# Mutations in a nanobody designed against a bacterial DUF4911 protein

The starting design was a 122-residue nanobody modelled against a bacterial DUF4911 domain-containing protein. Structures and outcomes alike were computed, with each mutant judged by its predicted interface and never by an assay.

Target: MLFEQGKKSEFLMKQDQLVHTIIRVPKEESAFVYFTLEANEGLSFYSTLEESLGQGYRDIVIKTHTSLEAELDHLMEVLGKEINFEVKLRETIEDA

Starting nanobody: EVQLQASGGGLVQAGGSLRLSCAASGSITSNTIMAWYRQSPGKERELVAKSLGDRTDYADSVKGRFTISNDAAKNTVDLQMNSLKPEDTAVYYCNALFIIITDDEIVKRRVWGQGTQVTVSS

Folding the sequences together gives this model.
């Protein structure tokens, strides 16, 4: 580990953090998004539906451990080659 | 509701072939993600192959040697394993992720089959 004594204590108290991403896709492409994100262990995701009436899209929530952010970026690139999607939100949150 | 039954495992010499089959008791649709996972002793379970309709993807360690295929008439998902190596020795599990898409929600249900042992001798 690359820790100094005092910084090691602070690092060990750091909780797991997640990259919280919301993307908007055409609703008929939702299964392909999940197929693309069906990944090795450690990647977590779930969907959030808009309460708006009759929308032709879905907002998909993807939560990824920060240690897997590079893998997430690669999957987003692969996804973008097949479908159009919009990133509605991307932030780092504490793992709840 | 839906159950998965994996079969086709066994003992084979290196360089040999096996075909695994995963039979589903319910309908597999174009929104059903079918997958094969494997777990070797002392290792974590890993994805081997996945399919969604005609789309397929593979772990790097098996690309060119394994082929996942769907048979809608038989309601099965098969894994053809060629050029088998000792490191392919594992318990193989089939998995289905059923996705139901409505205007108001997406419902996801994951079902696992029981494992089938594949042993590749050198």

Residues are numbered sequentially along each chain, without an antibody numbering scheme. The nanobody's Asn31, Ile33, Leu52, Arg55 and Ile99 covered a helical target patch of Ala31, Phe32, Tyr34 and Phe35. Its Tyr37, Lys50 and Arg110 made polar contacts with target Glu38, while CDR3 reached target Lys27 and Arg58. Each mutant was made from, and compared with, the best design so far, called the working design.

## Leu97Arg and Arg110His

This CDR3 pair was predicted to be deleterious. Leu97 had grazed target Glu38, and Arg110 had formed a salt bridge with it. Histidine, shorter and mostly uncharged, is probably a poor substitute in that bridge, but the mutant could not be placed reliably enough to trace the cause.

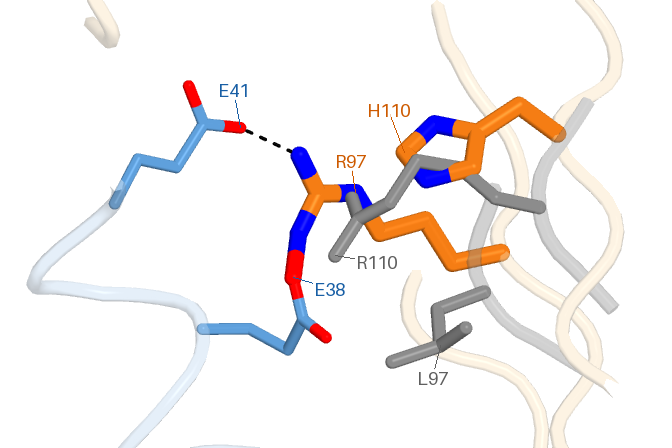
Leu97Arg and Arg110His near Glu38 and Glu41, with old side chains gray, new ones orange and target residues blue. Only one of the repeated predictions is pictured each time, with dashes for its possible hydrogen bonds; some don't hold up in repeat predictions, and the text doesn't count them.

## Ile101Leu and Ile106Leu

These CDR3 mutations were expected to enhance affinity and entered the working design. Leu101, like the isoleucine, only brushed target Lys27 and Ser30, while Leu106 gave up packing against target Tyr34, Ser47 and Arg58. The contacts did not explain the gain.

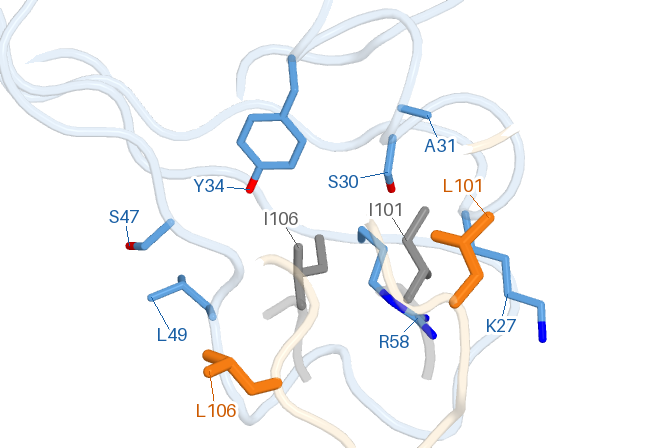
Ile101Leu and Ile106Leu with target Lys27, Tyr34, Ser47 and Arg58.

## Val107Pro

Val107Pro scored above the working design and was carried forward. Valine had made no lasting contact, whereas proline packed against target Thr48. Backbone hydrogen bonds also shifted: Thr102 and Asp103 lost theirs to target Arg58 and Gly54, respectively, while Ile100 bonded to Arg58, and Leu101 to Lys27 and Arg58. Proline's ring may have held CDR3 in a better-fitting shape.

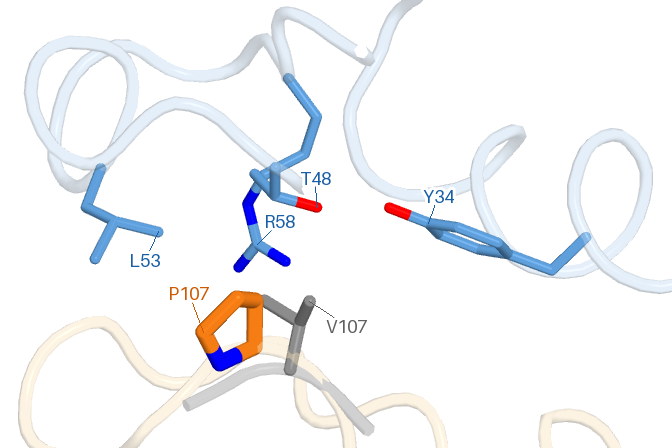
Val107Pro with target Thr48, Leu53 and Arg58.

## Ile99Val

Ile99Val was predicted to be neutral and was not retained. Both side chains packed against target Ala31 and Tyr34, suggesting that isoleucine's extra carbon added little.

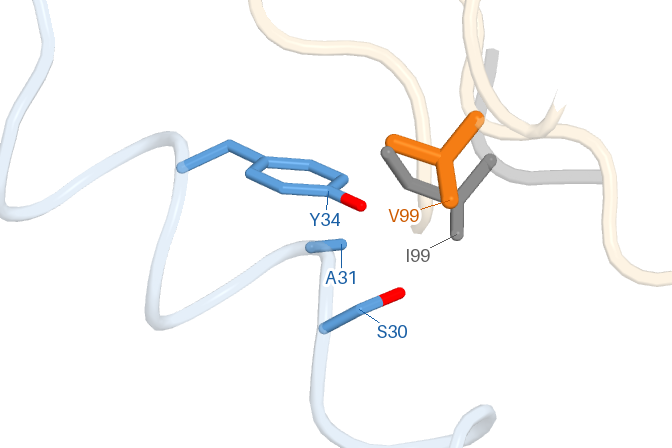
Ile99Val beside target Ala31 and Tyr34.

## Ile100Ser

Ile100Ser scored level with the working design and was set aside. The backbone bonds from positions 100 and 101 to target Arg58 disappeared, as did Asp103's salt bridge with target Lys27, but Leu101 gained packing against target Glu28. Position 100 apparently did not need a hydrophobic side chain.

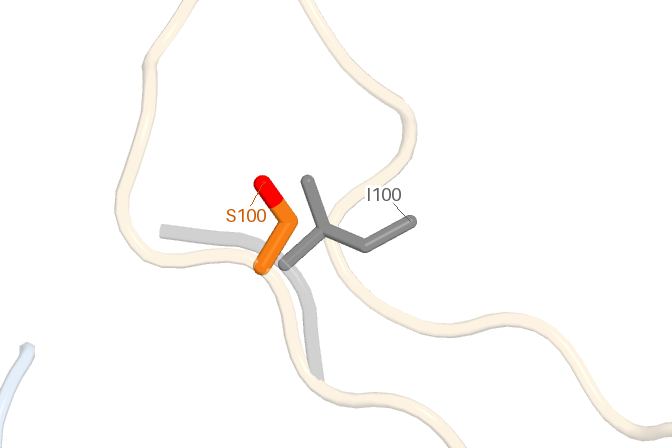
Ile100Ser, with no target residue close enough to draw.

## Ile100Val, Leu101Ile, Thr102Pro and Pro107Ala

This mutant was predicted to bind more weakly. Val100 and Ile101 lost the backbone bonds to the target, although Pro102 gained one to Arg58. Ala107 no longer reached target Thr48, and Leu97 left target Tyr34. The loop seemed to have lost the arrangement that came with Pro107, though no single mutation could be blamed.

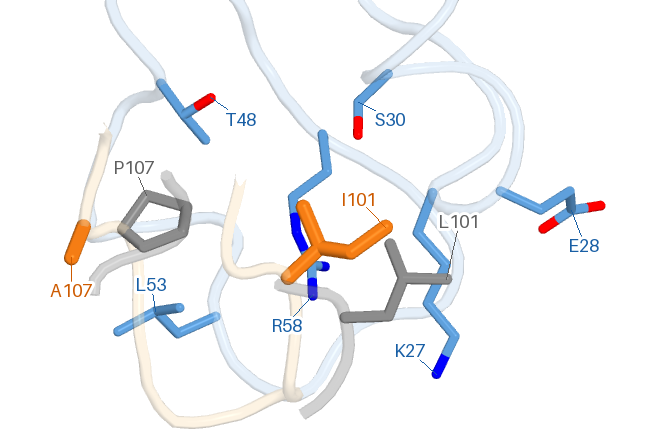
Leu101Ile and Pro107Ala with target Lys27, Thr48 and Arg58.

## Lys108Phe

Lys108Phe was expected to leave affinity about unchanged and was not adopted. Lysine had packed against target Tyr34 and Ser47, while phenylalanine kept only Tyr34. A nonpolar surface, whether lysine's hydrocarbon stem or an aromatic ring, appeared sufficient there.

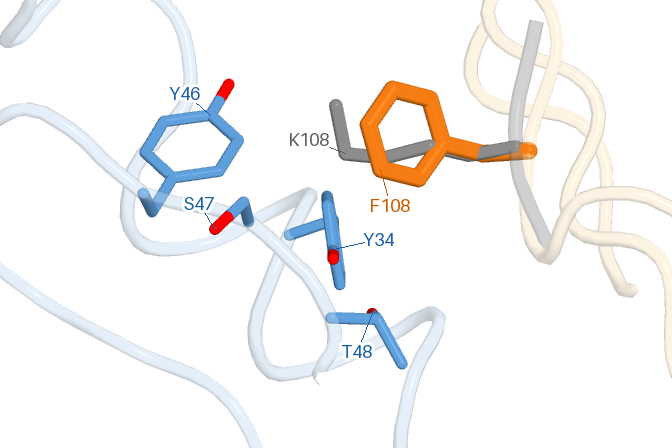
Lys108Phe near target Tyr34 and Ser47.

## Ser51Asn, Leu101Phe and Pro107Ser

Together these were expected to reduce affinity sharply. Ser51 in CDR2 had only skimmed target Phe35, but Leu101 had engaged target Lys27 and Arg58, and Pro107 had rested on Thr48. Added bulk at 101 or flexibility at 107 might have disturbed CDR3; without a dependable pose, this remained conjecture.

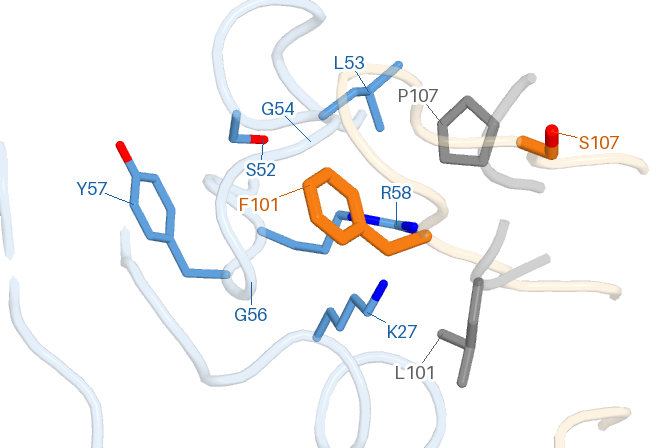
Leu101Phe and Pro107Ser, laid onto the earlier design's pose, near target Lys27, Leu53 and Arg58.

## Ile100Trp, Leu101Ile, Pro107Ile and Arg109Glu

This combination scored below the working design. Trp100 and Ile107 lost their predecessors' target contacts, Ile101 lost its backbone bonds, and position 109 stayed out of the interface. Thr102 and Asp103 regained their original backbone bonds to target Arg58 and Gly54, suggesting that the loop had slipped back toward its earlier shape.

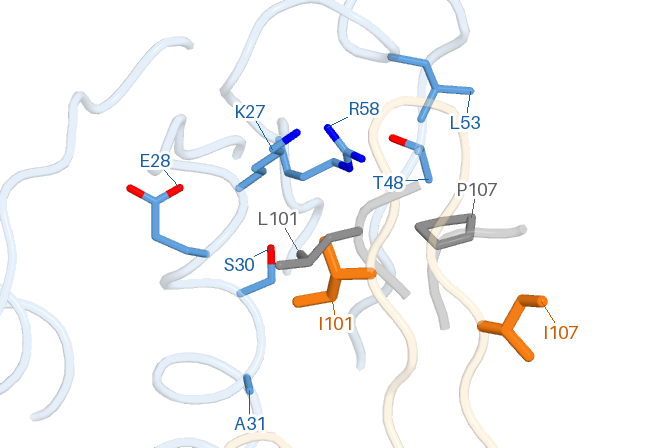
Leu101Ile and Pro107Ile with target Lys27, Thr48 and Arg58.

## Leu101Ser

Leu101Ser was expected to hurt binding. Serine lost leucine's packing against target Lys27 and its backbone bonds to Lys27 and Arg58. Ile100's bond to Arg58 also went, along with packing by the nanobody's Asn31 and Leu97. Leucine's side chain therefore seemed to position the surrounding backbone.

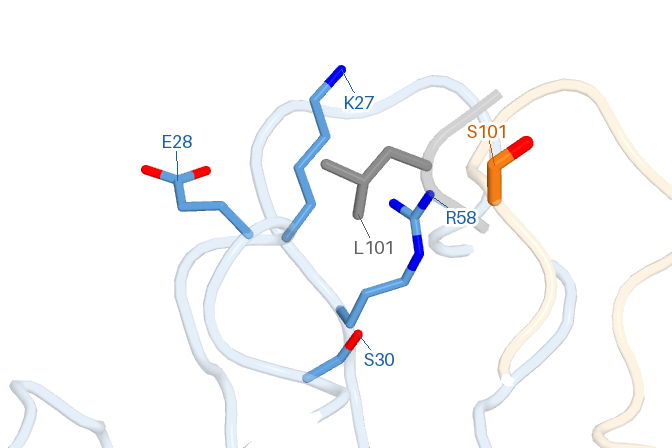
Leu101Ser with target Lys27, Glu28 and Arg58.

## Ile99Val, Ile100Ser, Thr102Asp and Lys108Leu

This mutant was predicted to bind more tightly and became the working design. Val99 kept the packing against target Ala31 and Tyr34, Ser100 kept the backbone bond to Arg58, and Leu108 packed against Tyr34 but not Ser47. Leu101 traded its Arg58 bond for packing against target Glu28.

Val99 and Ser100 had each been neutral alone, pointing to the other mutations or to the combination. Asp102 hardly touched Arg58, though its negative charge might have complemented that arginine.

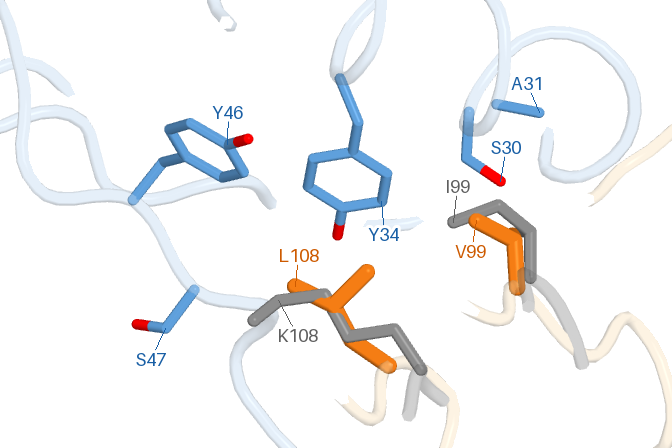
Ile99Val and Lys108Leu with target Ala31, Tyr34 and Ser47.

## Ile28Leu, Thr29Ser and Leu106Thr

These mutations were predicted to be beneficial, and all were kept. The CDR1 positions made no stable target contact before or after, and Thr106 lost leucine's marginal contact with target Glu50. Elsewhere, Leu101 recovered its bond to target Arg58 and Pro107 gained packing against Leu49, while Asp103 stopped packing against Gly54. The benefit was probably indirect, through loop shape.

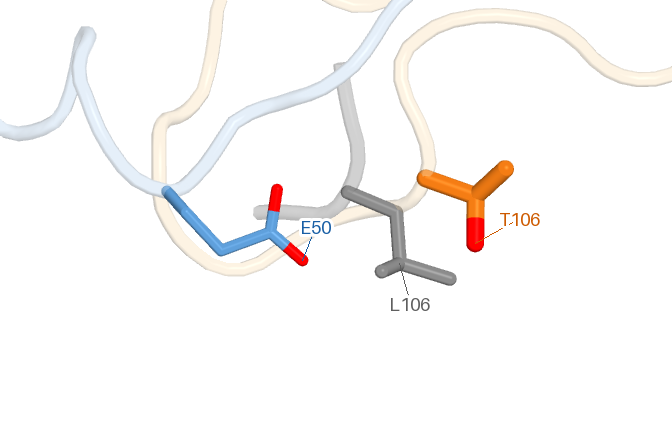
Leu106Thr near target Glu50.

## Arg55Ala, Asp57Asn and Pro107Met

This mutant scored far below the working design. In CDR2, Ala55 kept target Phe35 but lost Phe32, while Asn57 gained packing against Ala39. Met107 exchanged proline's contacts with target Ser47 and Leu49 for Leu53, retaining Arg58, and both Leu97 and Leu108 left target Phe45. Reduced cover of these aromatic residues plausibly contributed.

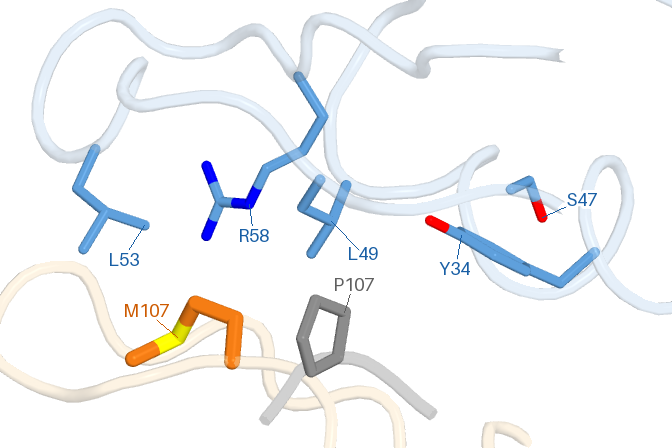
Pro107Met with target Ser47, Leu49, Leu53 and Arg58.

## Leu97Val

Leu97Val was expected to reduce affinity. Leucine had packed against target Phe45, whereas valine merely grazed Glu38. The shorter side chain apparently could not reach the ring.

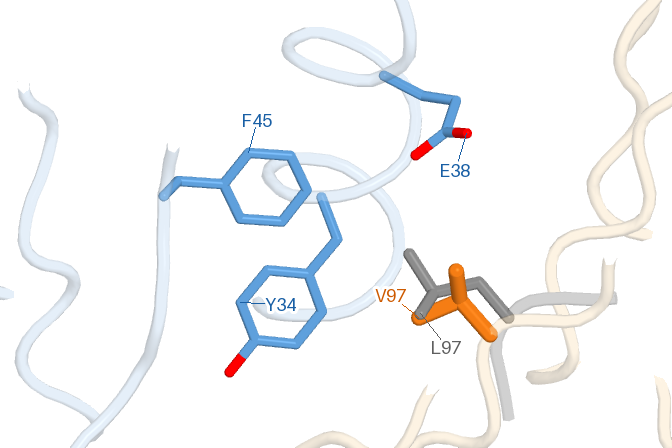
Leu97Val with target Glu38 and Phe45.

## Arg55Tyr and Thr56Ser

This CDR2 pair was predicted to be neutral and was not kept. Tyr55 packed against target Phe32 and Phe35 as arginine had, and position 56 still only brushed Phe35. Reach seemed to matter more than charge at 55.

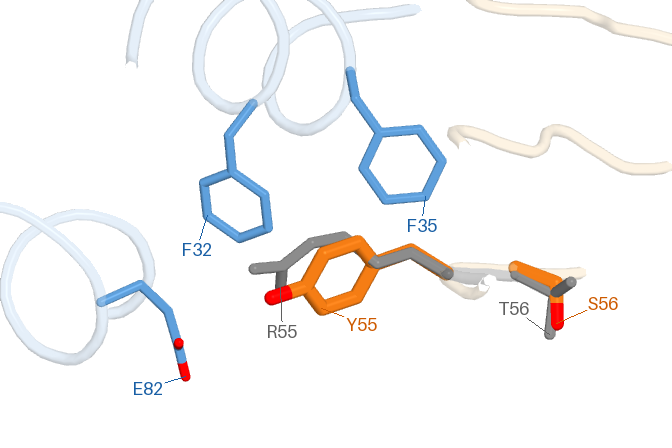
Arg55Tyr and Thr56Ser beside target Phe32 and Phe35.

## Val99Ile, Ser100Tyr, Leu101Ile and Asp102Thr

These mutations were predicted to be deleterious. Contacts at 99, 100 and 102 were unchanged, but Ile101 lost the backbone bond to target Lys27 and the packing against Glu28. Asp103's salt bridge with Lys27 broke, and the nanobody's Asn31 and Leu52 left target Ala31 and Phe32. Isoleucine, which branches beside the backbone, may have fitted less well, though it was not tested alone.

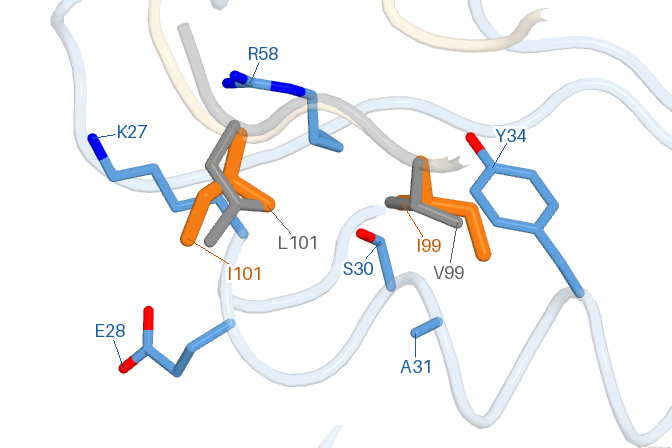
Leu101Ile and Val99Ile with target Lys27, Glu28, Ala31 and Tyr34.

## The resulting design and the target's preferences

The best design carried Ile28Leu, Thr29Ser, Ile99Val, Ile100Ser, Ile101Leu, Thr102Asp, Ile106Thr, Val107Pro and Lys108Leu. It scored far above the start, with a moderately confident predicted interface.

Final nanobody: EVQLQASGGGLVQAGGSLRLSCAASGSLSSNTIMAWYRQSPGKERELVAKSLGDRTDYADSVKGRFTISNDAAKNTVDLQMNSLKPEDTAVYYCNALFVSLDDDETPLRRVWGQGTQVTVSS

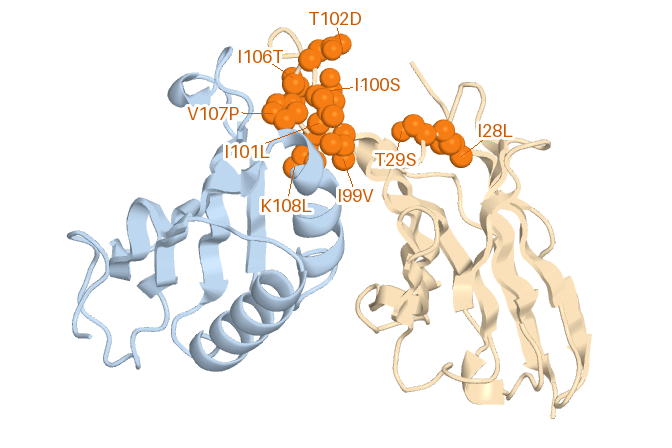
The final complex, with the target pale blue, the nanobody pale orange and side chains differing from the start as orange spheres.

The predictions favored nonpolar cover of target Ala31, Phe32, Tyr34, Phe35 and Phe45. Nanobody Ile33 and Leu52 supplied part of it, alongside a large residue at 55, valine or isoleucine at 99, and leucine at 97. Position 108 accepted several side chains against Tyr34. Target Glu38 was met by Tyr37, Lys50 and Arg110, and target Lys27 and Arg58 by the acidic Asp103, although none of these nanobody residues was mutated alone.

Within CDR3, the models preferred leucine at 101, bonded through its backbone to target Lys27 and Arg58, and proline at 107, against target Ser47, Leu49 and Arg58. Small polar residues were accommodated at 100 and 106. The predictions argued against shortening Leu97 or Leu101 and against replacing Pro107: every mutant that gave up the proline scored lower, though each carried other mutations too.